The target is a type II toxin-antitoxin system RelE/ParE family toxin from Sphingobacteriaceae.

Target sequence: MNHILRYSPDAETDLDEIDEYYTDISSSVVKNFFKEFFETIAFIEQDPKLFQVRYRGIRIAPMYRYPYGIHYIHNQNSITILRVLHTKRYFK

Starting binder: QRPYRSASWKLALREIDAKGIDPGGPDAEAEYEEFFARYTREELRRILASQEEVADEDDLDPDERAAYRAVLRALQ

The predicted pose of the binder on its target:
């Protein structure tokens, strides 16, 4: 079943900040970050329950090569990406 | 002024690039349309308002033009 996937404004801001951070380091690093980010999004879209609920109905899909987690909610036919946070900031 | 883009716009560019598609190439516009299809009309209006007014889309870089056209189509 296909789900409607949306990015919250906060998640888009998180990604914009990550984009700027890694772009200042190198173009290859930022490209690799987003390649893995969207691969992880695809896993969430294919199986929204793949990652366990961590708090308040929110699930966290950890990225493999980068110290970030994708915080999201799954409700019936929808997936909302709430935040993309560095692992040291998950609950702050 | 060119870097003055919404976060949504930058994310769309990153998704296209991550798929291995040239953001300024011939296949990009359809991919931008798919990306922006997840937004409401009000959200799309905010995305356009975050951009400098475009007097002539031919003055945009190819990636900007494809994304701009995709947002306009989504608003129809």
């Amino acid at each position: 079943m296909n789900h409607i996937l949306r990015y919250s404004p906060d998640a888009e801001t998180d990604l914009d900040e990550i984009d700027e951070y890694y772009t200042d380091i190198s173009s290859s690093v930022v490209k690799n970050f987003f390649k893995e980010f969207f691969e992880t999004i695809a896993f969430i879209e294919q199986d929204p329950k793949l990652f366990q609920v961590r708090y308040r109905g929110i699930r966290i899909a950890p990225m493999y090569r980068y110290p970030y987690g994708i915080h999201y909610i799954h409700n019936q036919n929808s997936i909302t990406i709430l935040r993309v946070l560095h692992t040291k900031r998950y609950f702050k | 002024q060119r870097p003055y883009r919404s976060a949504s716009w930058k994310l769309a560019l990153r998704e296209i690039d991550a798929k291995g598609i040239d953001p300024g190439g011939p296949d990009a516009e359809a991919e931008y349309e798919e990306f922006f299809a997840r937004y409401t009309r009000e959200e799309l209006r905010r995305i356009l308002a975050s951009q400098e007014e475009v007097a002539d889309e031919d003055d945009l870089d190819p990636d900007e033009r494809a994304a701009y056209r995709a947002v306009l189509r989504a608003l129809q």

All structures and outcomes here are computed rather than measured, with each effect drawn from a comparison of predicted interfaces.

## Candidate 1

The edits are K10A, L11F and R14M, in the binder's first helix. K10 forms salt bridges with target D16 and E20, and L11 packs against target Y7, L15, F34 and F38. R14 pairs with target D19, hydrogen-bonds to T23 and rests on V30 and F34.

Adding these edits should make binding far weaker. No reliable pose emerges, plausibly because two positive charges disappear opposite an acidic surface.

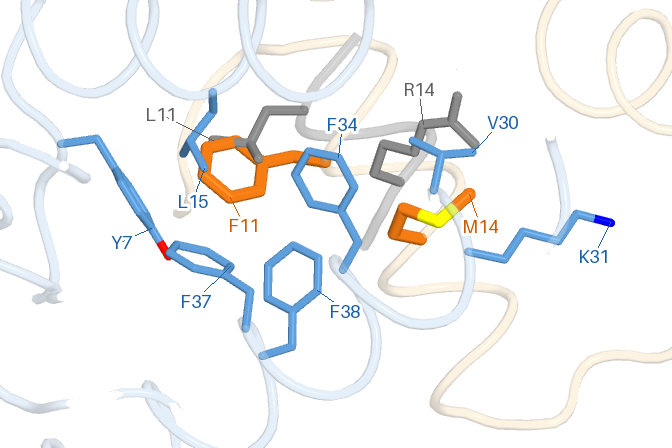
L11F and R14M near target Y7, L15, F34 and F38, with old side chains gray, new ones orange and target residues blue. Dashes in these pictures mark polar contacts in a single prediction; only those that persist from model to model count as bonds in the text.

## Candidate 2

The binder takes A18L, F35W and E43K. A18 grazes target F34, K35 and F38, F35 grazes target Y7, and E43 forms a salt bridge with target R6.

Predicted binding is much worse than that of the working design, still the starting binder, and the placement is uncertain. The larger side chains may crowd the interface, and lysine may repel target R6.

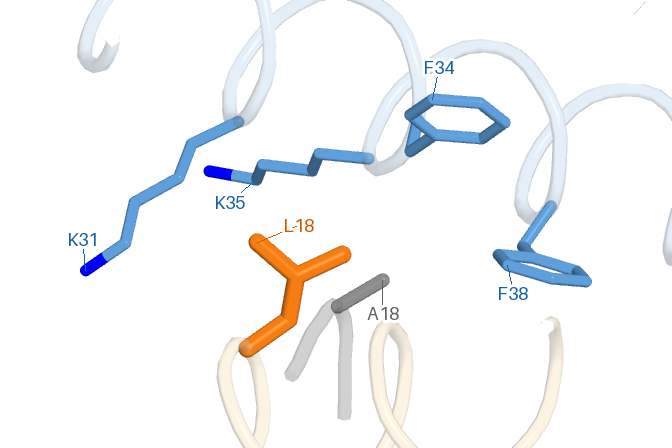
A18L beside target F34, K35 and F38.

## Candidate 3

R14I, D17K and R38F replace three charged binder residues. R14 reaches target D19, T23, V30 and F34, D17 pairs with target K31, and R38 lies against target L5 and Y7.

The interface is expected to become far weaker, with no dependable pose. Isoleucine cannot pair with target D19, and the new lysine would face a like charge in target K31, so either could contribute.

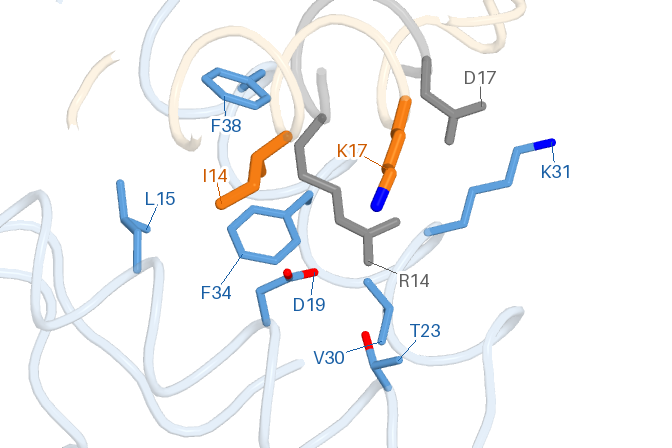
R14I and D17K near target D19, T23, K31 and F34.

## Candidate 4

The binder edits are D17A, R38N and E43L. D17 and E43 pair with target K31 and R6 respectively, while R38 packs on target L5 and Y7.

Together they should weaken binding greatly. The model cannot place the binder with confidence, perhaps because contacts are removed from separate parts of the interface at once.

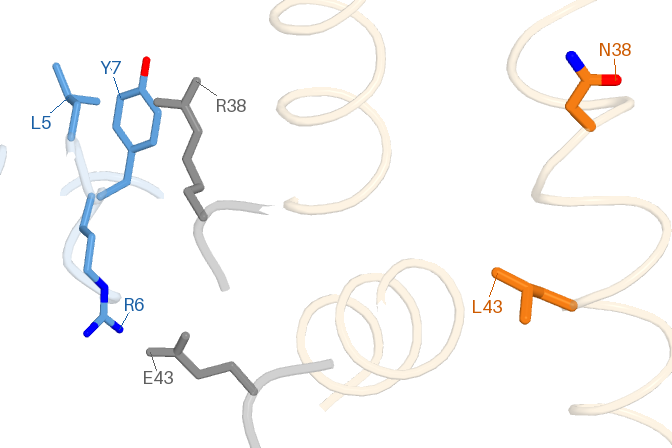
R38N and E43L laid onto the earlier pose, near target L5, R6 and Y7.

## Candidate 5

This candidate combines L11G, Y39L and E43L. Binder L11 sits among target Y7, L15, F34 and F38, Y39 hydrogen-bonds to target E12, and E43 pairs with target R6.

Modelled binding falls far below the working design's, and no pose is convincing. Glycine offers no side chain for packing and tends to destabilize helices, while neither leucine can supply the polar contact it replaces.

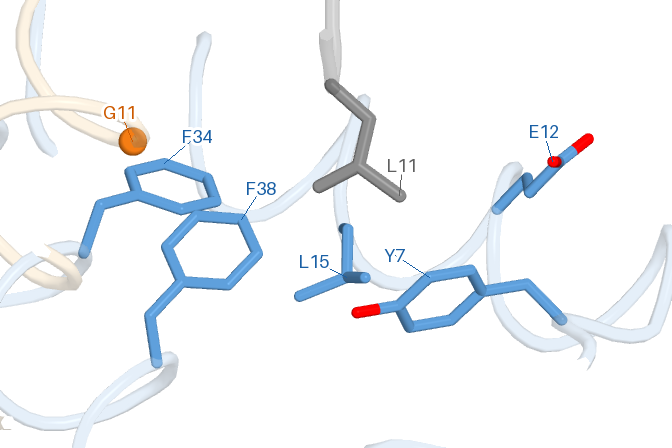
L11G laid onto the earlier pose, among target Y7, L15, F34 and F38.

## Candidate 6

The edits are S8P, D17N and R38K. Binder S8 hydrogen-bonds to target E12, D17 pairs with target K31, and R38 leans on target L5 and Y7.

The predicted interface becomes much weaker and has no trustworthy pose. Losing the charge opposite target K31 may matter, but the three effects cannot be separated.

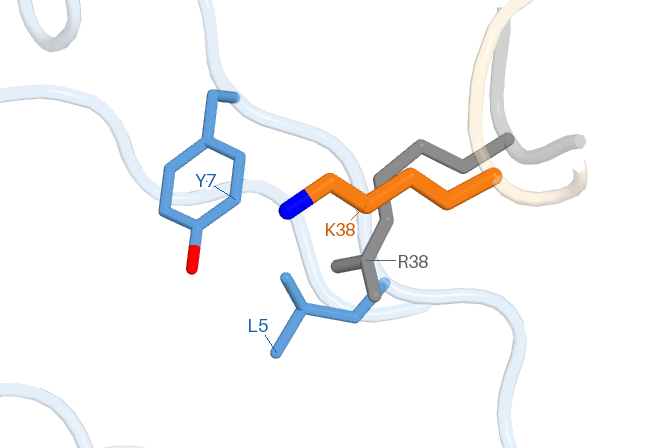
R38K laid onto the earlier pose, beside target L5 and Y7.

## Candidate 7

The binder takes T40S, E43N and L72R. T40, in a loop, just brushes target R6, with which E43 forms a salt bridge. L72, in the fourth helix, has no steady target contact.

These edits should make binding tighter, and this becomes the working design. Binder S40 and R38 now form backbone hydrogen bonds with L5 in the target's strand, and S40 packs on target R6. N43 packs on target R6 and Y7 and hydrogen-bonds to E12 and the Y7 backbone. Binder E42 takes over the salt bridge to target R6, while R72 stays clear.

Binder Y39 trades its bond to target E12 for packing on Y7. Binder L11 and R38 stop packing on target F34 and L5 respectively. Smaller polar side chains may let the loop settle against the strand, though no edit is tested alone.

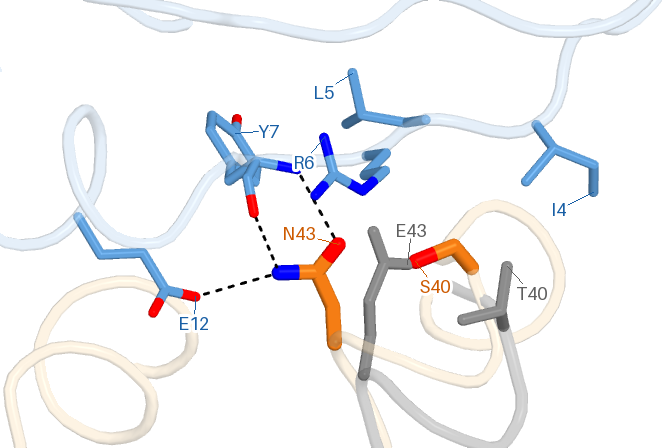
E43N and T40S near target L5, R6, Y7 and E12, with the old binder laid onto the new pose.

## Candidate 8

The edits are R14L, E15F and R46Y. Binder R14 pairs with target D19 and packs on V30, F34 and F38, while E15 also touches target F38. Binder R46 pairs with target E12, packs on P9 and hydrogen-bonds to the Y7 backbone.

Predicted binding is far worse than the working design's, with no reliable placement. Extra hydrophobic surface apparently cannot compensate for two lost arginine salt bridges.

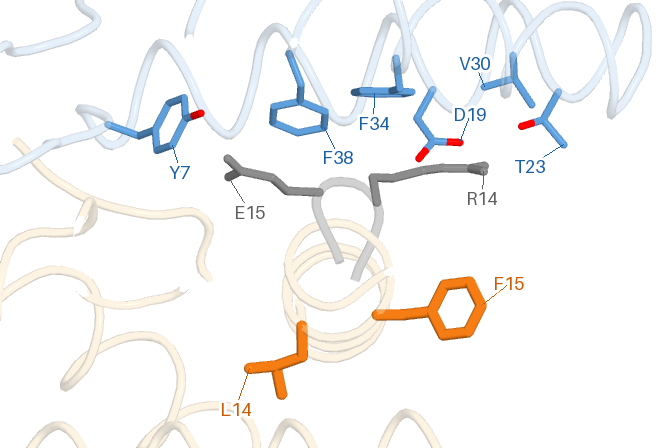
R14L and E15F laid onto the earlier pose, near target D19, F34 and F38.

## Candidate 9

R14E, R38L and S40L alter both ends of the interface. Binder R14 pairs with target D19 and R38 with target E45. R38 and S40 both bond to the backbone of target L5, and S40 touches target R6.

The interface is expected to weaken sharply, and the pose is unresolved. Glutamate probably repels target D19, and leucine cannot maintain the pairing with target E45.

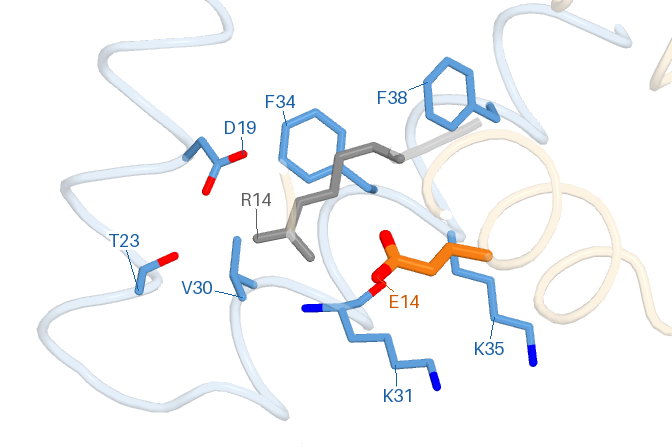
R14E laid onto the earlier pose, near target D19, T23, V30 and F34.

## Candidate 10

The first helix receives R14K, E15K and D17I. Binder R14 spans target D19, V30, F34 and F38, E15 packs on target F38, and D17 now only skims target K31.

This combination should make binding much weaker, and it yields no credible pose. Lysine keeps the charge at position 14 but lacks arginine's broad, flat hydrogen-bonding group. That may matter, although the other two edits could equally be responsible.

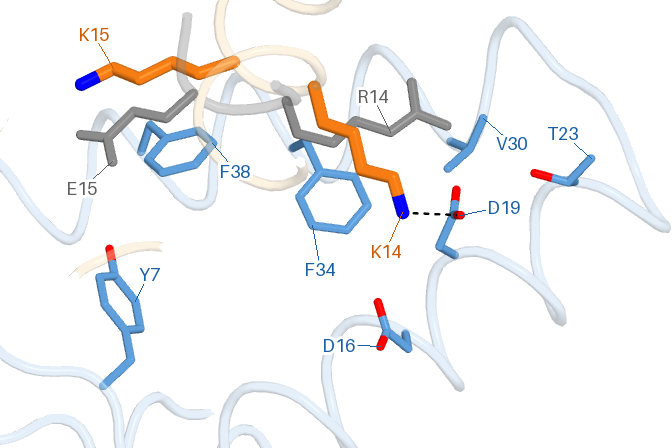
R14K and E15K near target D19, F34 and F38.

## Candidate 11

The edits are D17E, D27G and E31R. Binder D17 makes only glancing contact with target K31. Binder D27, in a loop, and E31, in the second helix, make no steady contact.

Computed binding is better than the working design's, so all three carry forward. E17 packs on target K31 and forms a salt bridge with it, probably helped by glutamate's extra methylene. The other two positions remain off the interface, and any contribution from them is unexplained. Binder Y39 loses its packing on target Y7.

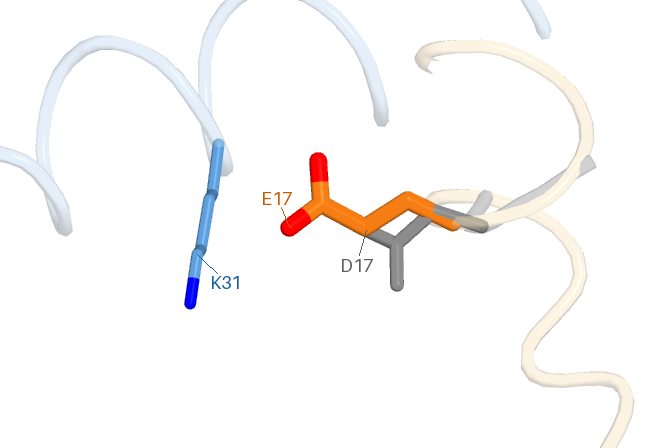
D17E beside target K31.

## Candidate 12

The binder takes K10R, A18G and R38P. K10 packs and pairs with target D16, and A18 grazes target F34, K35 and F38. R38 bonds to the backbone of target L5 and pairs with target E45.

The predicted interface becomes far weaker, without a settled pose. Glycine and proline may disturb their helices, and proline cannot pair with target E45. K10R keeps its charge, but its own effect is hidden.

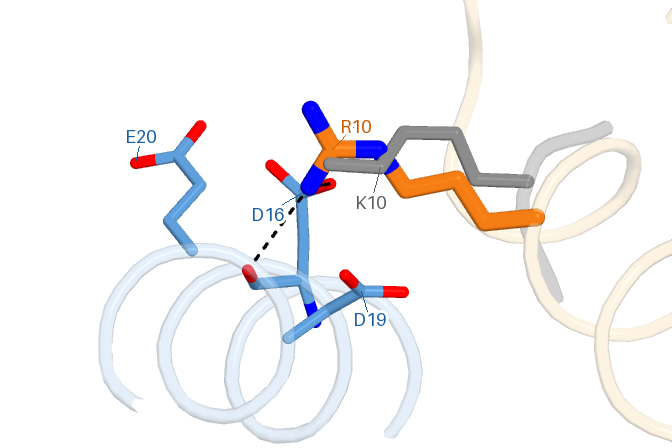
K10R near target D16, D19 and E20.

## Candidate 13

The edits are L11I, F35V and V54Y. Binder L11 packs on target Y7, L15, F34 and F38. Binder F35 and V54, in the second and third helices, have no steady target contact.

Adding them should tighten binding, and they join the working design. I11 keeps target Y7, L15 and F38 but exchanges F34 for E12, while binder R14 picks up target F38. V35 and Y54 make no lasting contact. An aliphatic side chain of this size seems to suit position 11, though the gain belongs to the whole set.

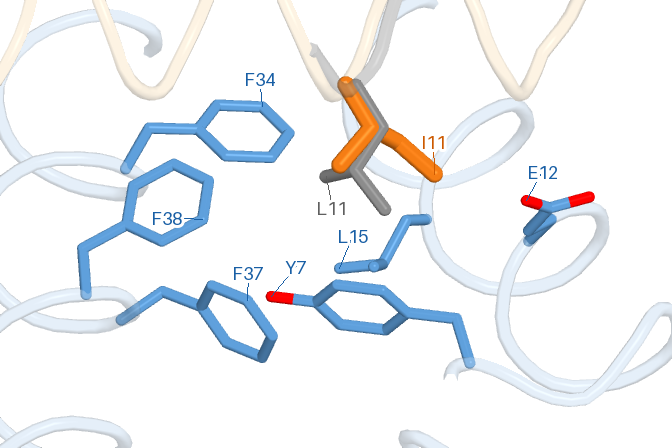
L11I among target Y7, E12, L15, F34 and F38.

## Candidate 14

This candidate combines S8P, A67V and Y68V. Binder S8 hydrogen-bonds to target E12, while A67 and Y68, in the fourth helix, have no steady target contact.

Predicted binding improves on the working design's, and the edits are kept. P8 packs on target E12, and both valines stay off the interface. Binder Y39 gains packing on target Y7, and N43 on target R6. Binder I11 loses target Y7 and F38, and R14 also loses F38.

These exchanges do not clearly explain the gain. S8P also appears in candidate 6, so that loss may reflect its companion edits or the earlier background.

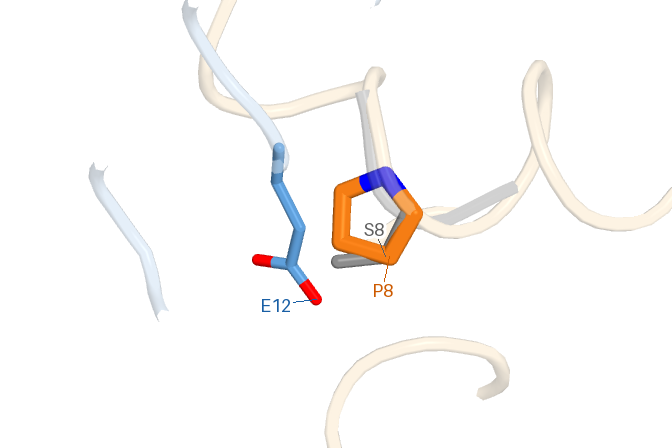
S8P beside target E12.

## Candidate 15

The edits are Y4Q, K10E and E42D. Binder Y4 and E42 lightly touch target T13 and R6 respectively, and K10 forms a salt bridge with target D16.

The interface is expected to become weaker, so the working design stands. Q4 gains a hydrogen bond to target D16, but E10 and D42 hold no steady contact. The new bond probably cannot offset reversing the charge opposite target D16.

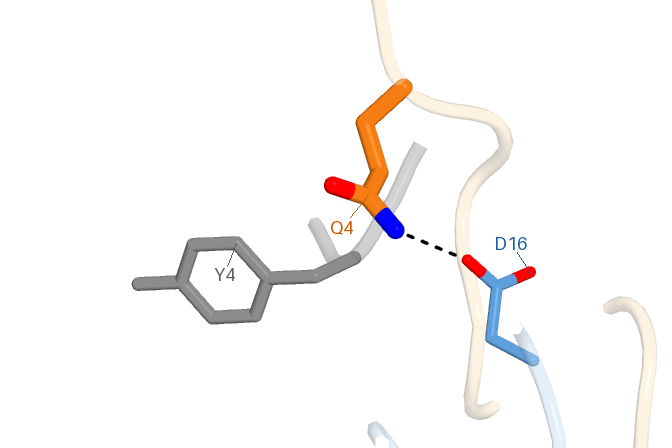
Y4Q beside target D16, with the old binder laid onto the new pose.

## Candidate 16

The binder takes P8Q, R38D and Y39Q. P8 rests on target E12. R38 bonds to the backbone of target L5 and pairs with E45, while Y39 packs on target L5 and Y7.

These edits should make binding far weaker. Q8 packs on and hydrogen-bonds to target E12, but the pose shifts and D38 and Q39 disengage. Binder S40 loses target L5 and R6, and A7 loses target D16. Repulsion from target E45 and the missing aromatic ring plausibly release the binder from the strand.

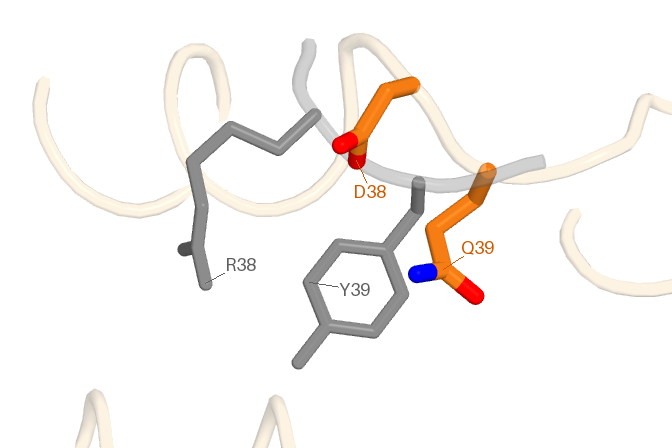
R38D and Y39Q with the old binder laid onto the new pose and no target residue close enough to draw.

## Candidate 17

The edits are Y4P, R5A and A74L. Binder Y4 brushes target T13, while R5 and A74 have no steady target contact.

Predicted binding is on par with that of the working design, which is retained. None of the new residues engages the target, suggesting that these positions near the chain ends contribute little.

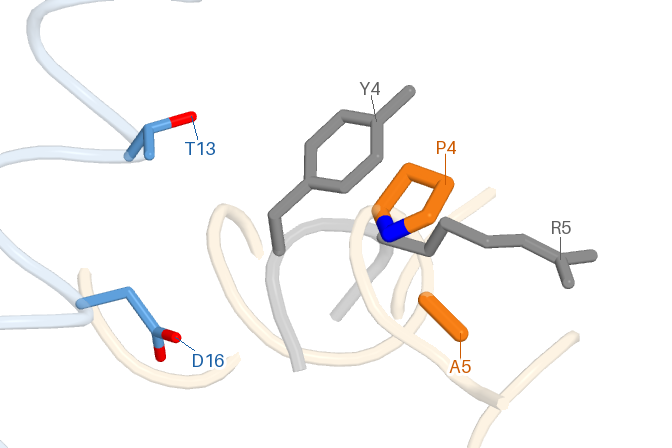
Y4P and R5A near target T13 and D16.

## Candidate 18

This candidate combines P8L, E42L and R46N. Binder P8 packs on target E12, and E42 skims target R6. R46 pairs with target E12, packs on P9 and bonds to the Y7 backbone.

The modelled interface becomes much weaker, with no reliable pose. Asparagine is neutral and probably too short to reproduce the arginine's contacts, though the leucines may share the cost.

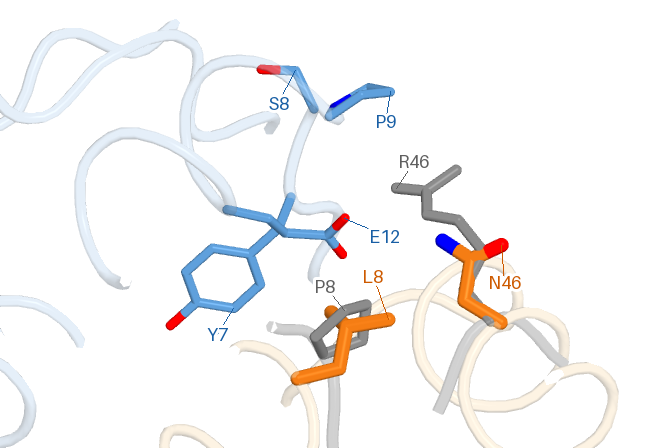
R46N and P8L laid onto the earlier pose, near target Y7, P9 and E12.

## Candidate 19

The edits are A7M, R14S and E17W. Binder A7 packs on target E12 and D16, R14 engages target D19, T23, V30 and F34, and E17 pairs with target K31.

Adding them should weaken binding considerably. M7 packs on target L15 and D16, S14 on target F34 and F38, and W17 on target K31. Binder K10 gains a salt bridge with target D19, and I11 and A18 reach target F38, while P8 loses target E12. The added contacts apparently cannot replace the salt bridges from positions 14 and 17 and the bond to target T23.

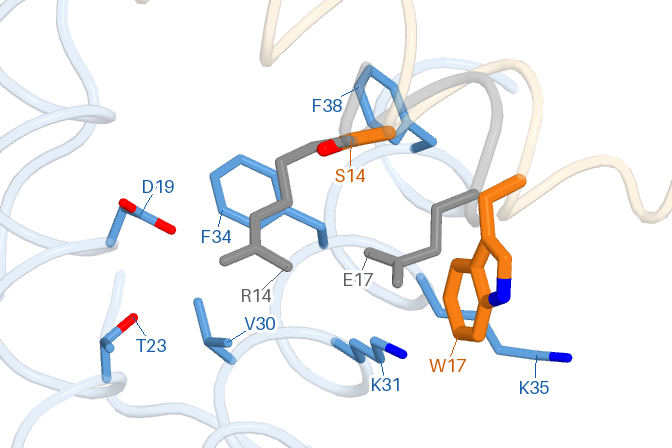
R14S and E17W near target D19, T23, K31 and F34.

## The final design

The best design is candidate 14, which also carries the edits of candidates 7, 11 and 13. It has a confidently modelled interface and is predicted to bind far better than the starting binder.

Final binder: QRPYRSAPWKIALREIEAKGIDPGGPGAEARYEEVFARYSRENLRRILASQEEYADEDDLDPDERAVVRAVRRALQ

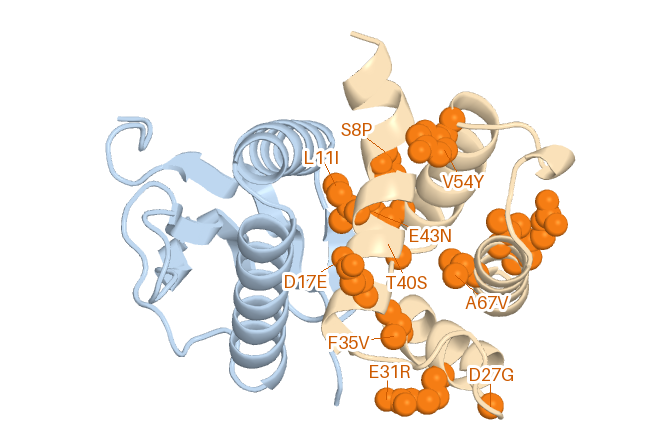
The final complex, with the target pale blue, the binder pale orange and side chains that differ from the start as orange spheres.

## What the target wants

The predictions favor a binder that holds two regions together, although every edit is tested in a group, so individual preferences are inferences.

Along the target's helices, they favor matched charges: binder K10 opposite target D16, R14 opposite target D19 and T23, and E17 opposite target K31. Every candidate that replaces R14 does far worse, even with lysine. The favored packing comes from small A7 and compact P8 against target E12, a medium aliphatic residue such as I11 against target L15, and the side chains of R14 and E15 against target F34 and F38 respectively.

At the target's strand, they favor backbone hydrogen bonds from binder positions 38 and 40 to target L5, with small S40 against target R6 and aromatic Y39 against target L5 and Y7. Binder R38 pairs with target E45, while polar N43 and long, positive R46 both engage target E12 and the Y7 backbone.

The predictions argue against acidic residues at binder positions 10, 14 and 38, against replacing the arginines at 14, 38 and 46, and against trading salt bridges for hydrophobic bulk. Binder positions 4, 5 and 74 appear to tolerate change.